Engineer: A leucine near the end of a helix, with arginines on one side and acidic residues on the other, marks this site. The target is a nucleotidyltransferase domain-containing protein from Chloroflexota.

Its sequence is: MATEKELVALKTRLSPQERRALQEFVAYLHKATLGAVERVALFGSKARGDSERDSDIDVLVILKEEDRQVRREILRRAARLSLEYDVLLSPRVIGRKRWEELQGFSLYQNVQREAVDLSAETIGI

The starting 76-residue minibinder is: SKAVELLKKSADNVGDPKKFNRAFSEFKSYVRKELPNDDVATNIVVALMRVVRAGEASREVFEAAAERYKRHLASQ

This is the structural model for those sequences.
Amino acid sequence: MATEKELVALKTRLSPQERRALQEFVAYLHKATLGAVERVALFGSKARGDSERDSDIDVLVILKEEDRQVRREILRRAARLSLEYDVLLSPRVIGRKRWEELQGFSLYQNVQREAVDLSAETIGI
Amino acid sequence: SKAVELLKKSADNVGDPKKFNRAFSEFKSYVRKELPNDDVATNIVVALMRVVRAGEASREVFEAAAERYKRHLASQ
């Protein structure tokens, strides 16, 4: 769960359009997947606070189980929001079992250090 | 097709930032407004947005996108 300090910092790193797109995406993930999504977190340069303009909004989406159709729908929604708001949502969608198999790899380690966990309410504030 | 036309116009103007930005913006707007249910067009826009943001836009990339969409239309 993201702290108030993390949320304030996040708001300063994201443009208004990026915040709106991310807020809608997170709301979609909780609504459309009805219990299929276990974790939603921001990672990468936006989460770290690096000064990369034009970088993607990297979003980790962990599903309780691998589901090709749910993954496809999530990717489709991210692309539509990216176009609507002129931003670059970059979701990484992976099942929990496969995610845990990545524990020895840099993606997993980076997320554990830097990720900001998101809920629908978290983005609104 | 208007989408193909706008992609080719963008390709032709890569060397002119003002004309290129206008053509690419028109393409993005056209896909958003007129092709809201076309996943192929939407994915092309997002891929090109990444290319442009990376400073890697080129005639070749935009012409390839135009051909990709033209093939999609032929398969309908």

How do they meet?

Analyst: All structures and binding changes here are a computational model's predictions, not observations. That leucine, target L83, lies against binder V31 and R32 of helix 2 and V45 of helix 3. Helix 3 runs from target R76, past A79 and R80, to the loop residues L88, D54 and D56.

Engineer: What do S10T and V45A do to the binder?

Analyst: Predicted affinity increases, making this variant the current lead. Binder A45 still touches target L83, as valine did, and binder M49 now reaches it too. The smaller side chain may let the leucine settle closer. Position 10, in helix 1, has no lasting target contact, but the two substitutions' contributions cannot be separated.

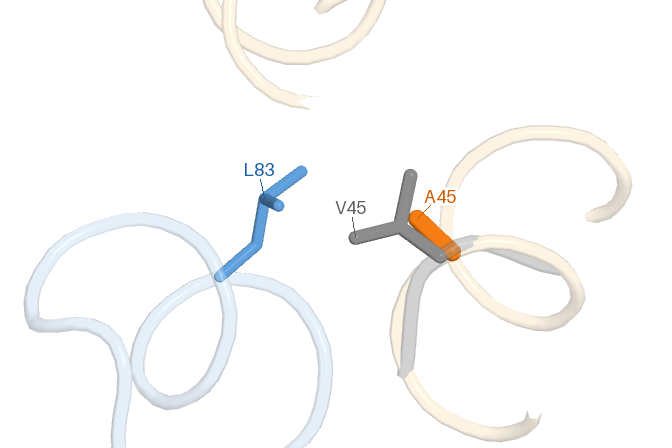
V45A beside target L83, with the old side chain gray, the new one orange and target residues blue. Throughout, dashed lines are the polar contacts of just the one model drawn; a bond that most other predictions lack is treated as absent in the text.

Engineer: With both carried forward, what about M49Y and R53N?

Analyst: Computed binding goes down sharply, and no reliable pose emerges. In the current lead, binder M49 lies against target L83, D86 and L88, while binder R53 touches D54 and L88 and grips D86 by a salt bridge and a backbone hydrogen bond. A rigid ring may fit poorly in methionine's place, and asparagine is short and uncharged.

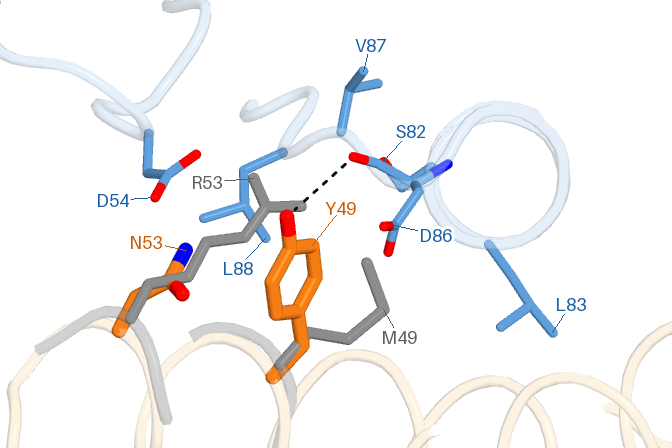
M49Y and R53N with target D54, L83, D86 and L88.

Engineer: How does K28L with V46G fare?

Analyst: It is far less likely to bind, by the model, which cannot place it with confidence. Leucine cannot make binder K28's salt bridge to target D86. Glycine removes the side chain that binder V46 rests on target A79 and S82, and may loosen helix 3. Either loss could be responsible.

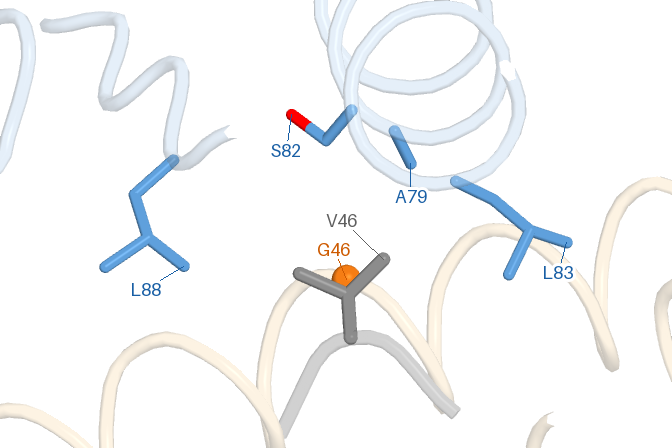
V46G with target A79, S82, L83 and L88.

Engineer: And D39Y with T42V, early in helix 3?

Analyst: The pair is predicted to be tolerated, without displacing the current lead. Binder Y39 stays against target R76 but lacks aspartate's salt bridge. Binder V42, shaped much like threonine, keeps target A79 and R80 and adds L83. Either the bridge matters little or the new contacts offset its loss.

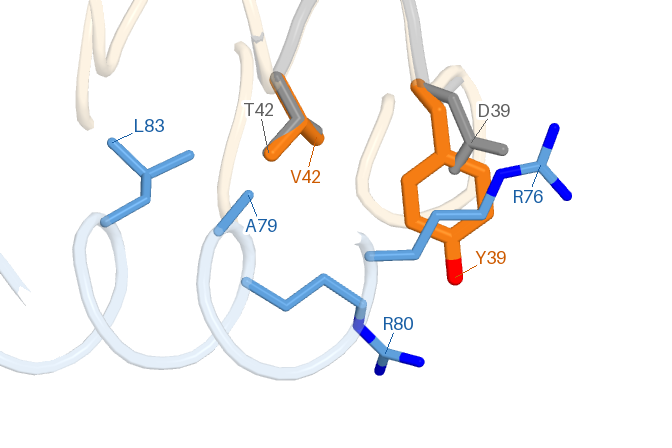
D39Y and T42V with target R76, A79, R80 and L83.

Engineer: What comes of G15N and P17K?

Analyst: Predicted affinity holds about level, so neither is kept. Binder position 15 is in a loop and 17 is in helix 2, and neither engages the target steadily before or after.

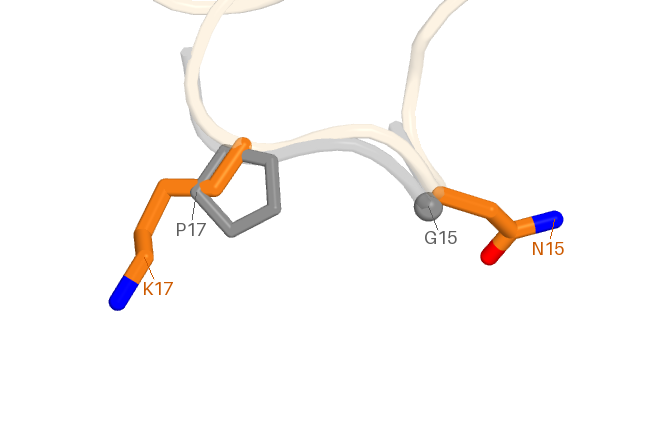
G15N and P17K, with no target residue close enough to draw.

Engineer: What about T42S with N43R?

Analyst: Predicted affinity falls steeply. Binder S42 hydrogen-bonds to target R80 but loses threonine's snug fit against A79 and R80. Binder position 43 only grazes target A79 either way. The missing methyl group may matter, as may adding a positive charge near an arginine-rich target helix.

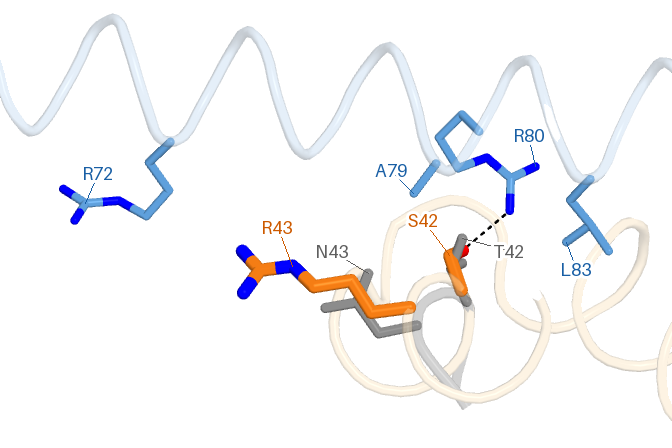
T42S and N43R with target R72, A79, R80 and L83.

Engineer: Suppose the substitutions are V31S and T42P.

Analyst: They are predicted to be severely damaging. Binder S31 leaves target L83, and binder P42 touches R80 and L83 but no longer A79. Binder V46 loses target S82, and M49 loses L83. New backbone hydrogen bonds to target R80 and a salt bridge to R72 evidently do not compensate. Proline may distort helix 3, while serine offers a leucine little nonpolar surface.

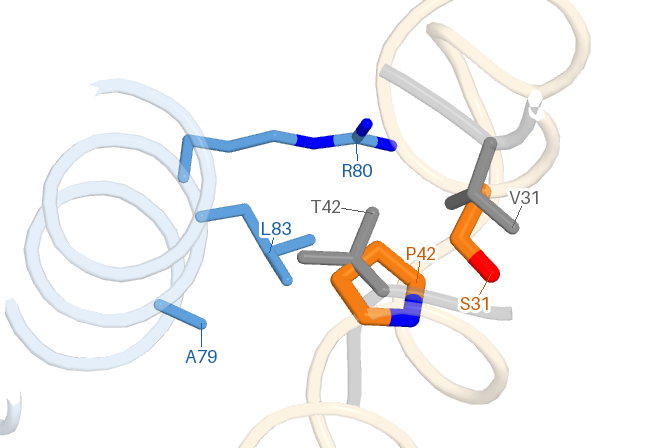
V31S and T42P with target A79, R80 and L83.

Engineer: How does T42V do alongside R53H?

Analyst: Computed binding is essentially unchanged, and the current lead stays. Binder V42 again adds target L83. Binder H53 gives up both bonds to target D86 but keeps D54 and L88, hydrogen-bonding to the D54 backbone. Binder D39 gains a salt bridge to target R80, and binder R50 gains hydrogen bonds to L89 and S90. Arginine at 53 seems replaceable in this setting.

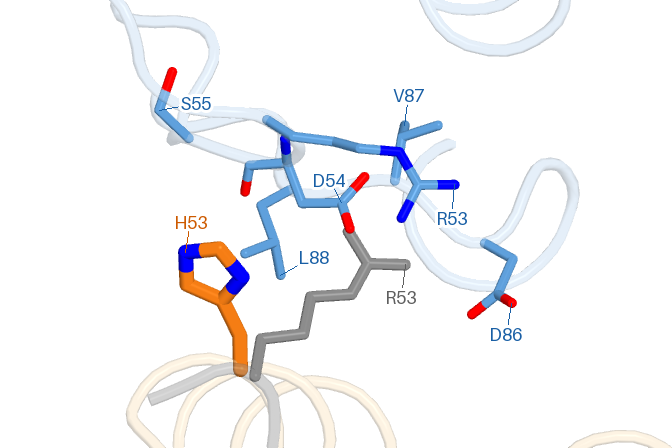
R53H with the target's own R53, D54, D86 and L88.

Engineer: And D39V with T42V?

Analyst: Predicted affinity barely moves, so these are not adopted. Binder V39 touches target R76 without a salt bridge, while binder V42 covers A79, R80 and L83. Two quite different replacements suggest that position 39 needs no charge, at least with valine at 42.

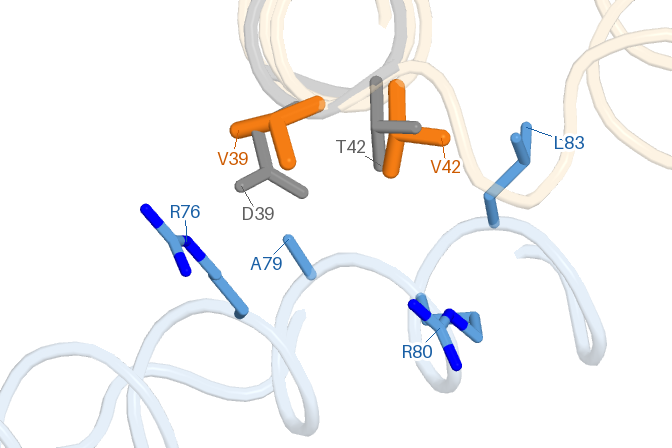
D39V and T42V with target R76, A79, R80 and L83.

Engineer: What happens with V46L and R50D?

Analyst: Predicted affinity decreases greatly, and the binder adopts another pose. Binder L46 only brushes target A79, where valine sat against A79 and S82. Binder R50 paired with target D56 and lay against L88, whereas D50 holds no steady contact. Leucine may be too long for this spot, and the two aspartates may repel.

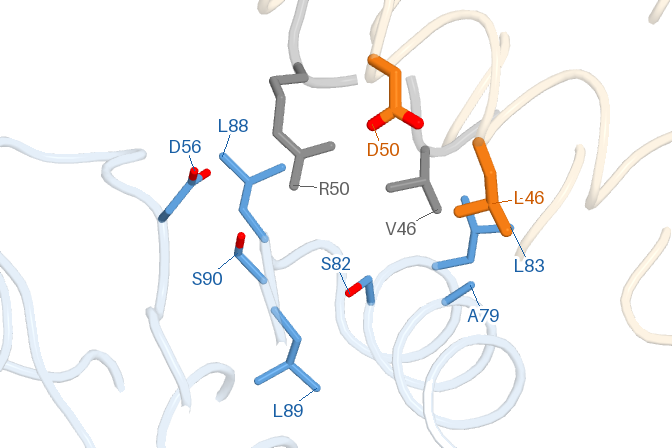
V46L and R50D with target D56, A79, S82 and L88.

Engineer: What about K28H and R32K in helix 2?

Analyst: Computed binding drops a long way, with no dependable pose. In the current lead, both binder residues flank target L83, with K28 also bridging to D86 and R32 touching E84. Lysine preserves the charge at 32, whereas histidine is shorter than lysine and mostly neutral, making position 28 the likelier cause.

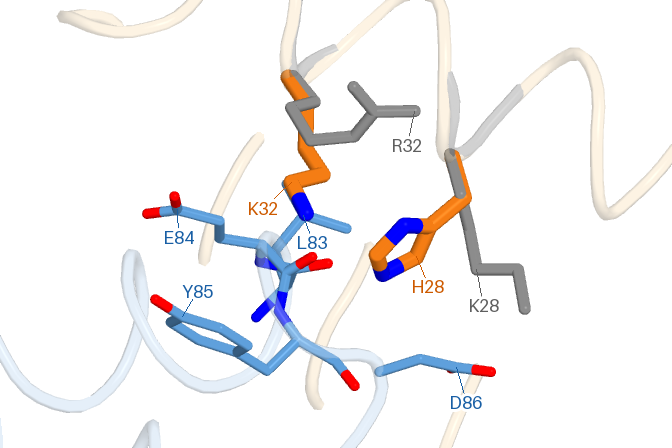
K28H and R32K, overlaid on the earlier pose, with target L83, E84 and D86.

Engineer: Take P36K with A45E.

Analyst: By the model, this variant is much less likely to bind, and its placement is uncertain. Binder P36, in a loop, only skims target R76 and R80, but A45 sits against L83. Glutamate there would push a larger, charged group against the leucine, though losing proline could also alter the loop.

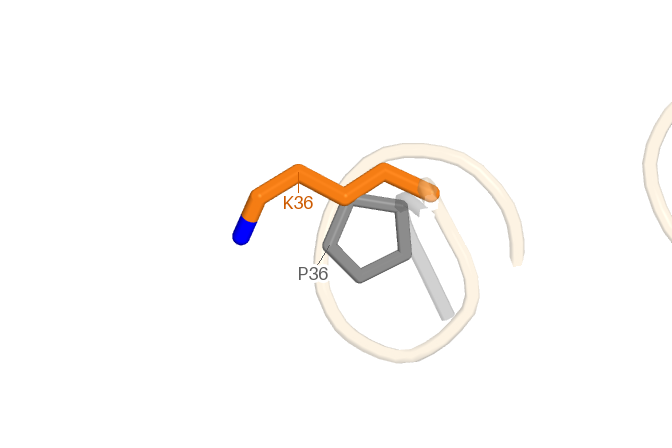
P36K, overlaid on the earlier pose, with no target residue close enough to draw.

Engineer: What do K28A and M49E give?

Analyst: Predicted affinity falls heavily, and no trustworthy complex forms. Alanine cannot supply binder K28's salt bridge to target D86. Glutamate replaces the nonpolar M49, which touches target L83, D86 and L88, with a charge like D86's own. Both changes plausibly suit this patch poorly.

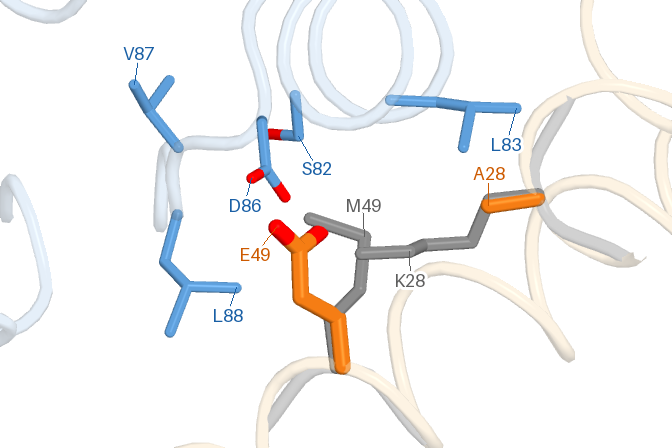
K28A and M49E, overlaid on the earlier pose, with target L83, D86 and L88.

Engineer: How about R50K with R53H?

Analyst: Computed binding goes down. Binder K50 keeps target L88 but loses the D56 salt bridge, despite its positive charge. Binder H53 again trades its D86 bonds for one to the D54 backbone, and binder A45 loses target L83. Since R53H is tolerated beside T42V, suspicion falls on R50K, though the comparison is imperfect.

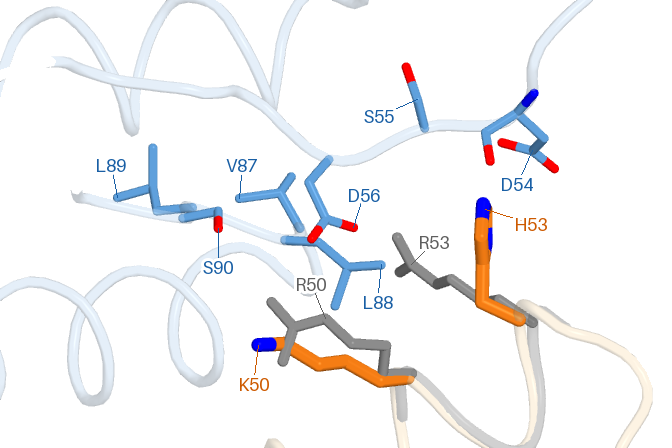
R50K and R53H with target D54, D56 and L88.

Engineer: And A3L with R32K?

Analyst: These are predicted to be tolerated, leaving the current lead in place. Binder position 3 has no steady target contact either way, and binder K32 touches target L83 and E84 just as arginine does. That strengthens the case against K28H in the earlier pairing.

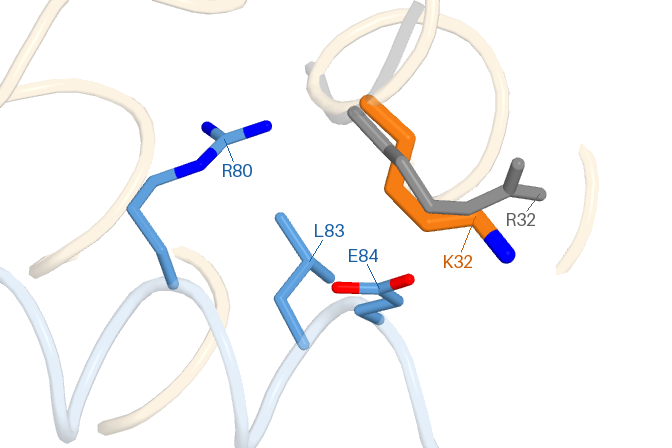
R32K with target R80, L83 and E84.

Engineer: What is the effect of V31I and T42E?

Analyst: There is a large decrease in predicted affinity. Binder I31 keeps valine's contact with target L83. Binder E42 gains a salt bridge to target R80 but loses threonine's close fit against A79 and R80, and binder V46 slips off S82. An ion pair may be a poor exchange for that fit, although isoleucine's extra bulk could contribute.

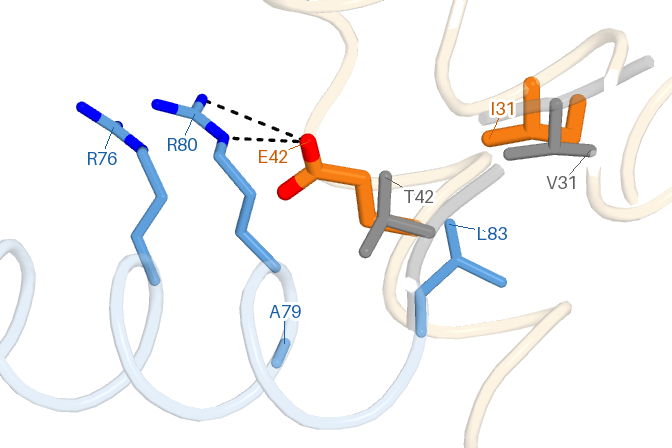
V31I and T42E with target R76, A79, R80 and L83.

Engineer: What about R50M with R53L?

Analyst: The pair is predicted to be very damaging, and the pose shifts. Binder M50 moves to target L75 and R76, and binder L53 to S90 and P91, abandoning L88 and the acidic loops. Binder K28 and V31 lose target L83, and binder R32 takes over the D86 salt bridge. The arginines' polar ends probably help hold helix 3 in register.

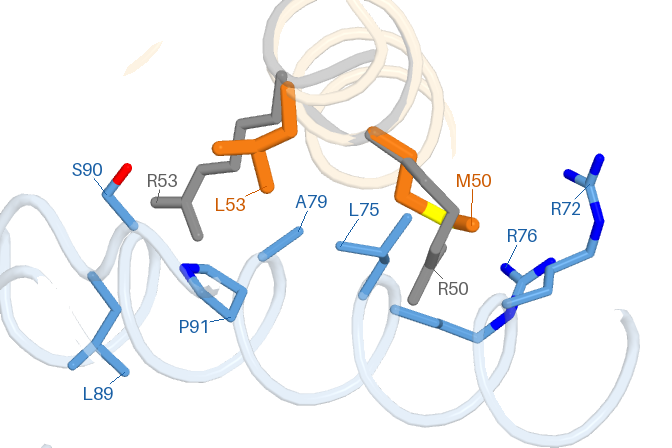
R50M and R53L, with the old binder laid onto the new pose, beside target L75, R76, S90 and P91.

Engineer: And R50E with R53K?

Analyst: Predicted affinity falls, though less than with methionine and leucine. Binder E50 keeps target L88 but cannot pair with D56. Binder K53 keeps target D54 and L88 and hydrogen-bonds to the D54 backbone, but loses D86. Retaining L88 may limit the harm, since even a charge reversal at 50 does no worse than the broad level seen with lysine.

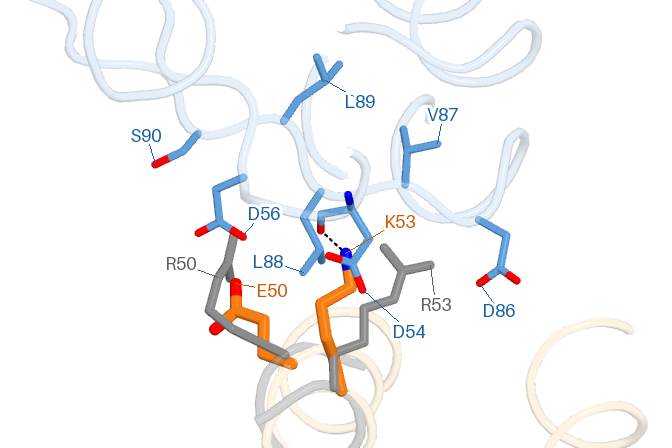
R50E and R53K with target D54, D56, D86 and L88.

Engineer: What do V52T and E56G do?

Analyst: Predicted affinity rises, and this variant becomes the current lead. Binder position 52, in helix 3, and position 56, in the following loop, have no steady target contact before or after, so contacts do not explain the gain.

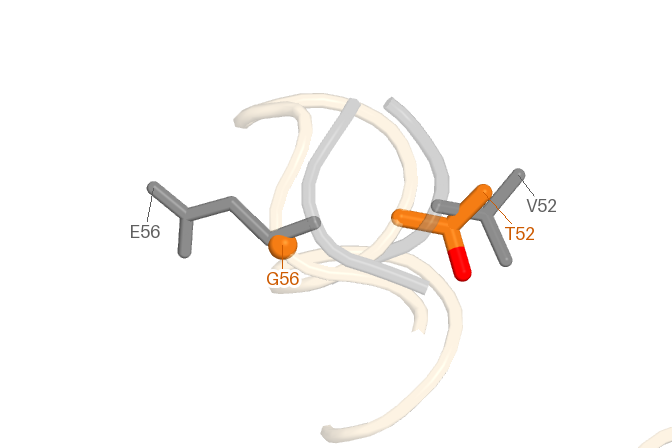
V52T and E56G, with no target residue close enough to draw.

Engineer: Which design is best overall?

Analyst: That one, carrying S10T, V45A, V52T and E56G. Its predicted affinity is far above the start's, and its interface is modelled confidently.

Its sequence is: SKAVELLKKTADNVGDPKKFNRAFSEFKSYVRKELPNDDVATNIAVALMRVTRAGGASREVFEAAAERYKRHLASQ

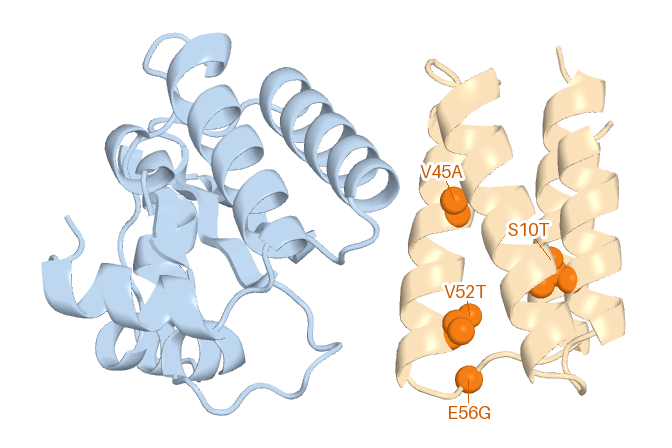
The final complex, with the target pale blue, the binder pale orange and side chains differing from the start as orange spheres.

Engineer: So what does this target want from a binder?

Analyst: Because the substitutions come in pairs, each preference is an inference. The predictions favor enclosing target L83 with nonpolar surface: valine at binder position 31, a small alanine at 45 and a flexible methionine at 49, flanked by arginine or lysine at 32. Against target A79, they favor compact, branched side chains, with threonine or valine at 42 and valine at 46.

For the acidic loops, they favor binder K28 pairing with target D86, and binder R50 pairing with target D56 while lying against L88. Arginine suits binder position 53, and histidine can serve alongside V42. Position 39 appears permissive.

They disfavor replacing binder K28 or R50, placing acids at 45 or 49, making 50 and 53 both nonpolar, and swapping the close fit at 42 for a hydrogen bond or salt bridge alone.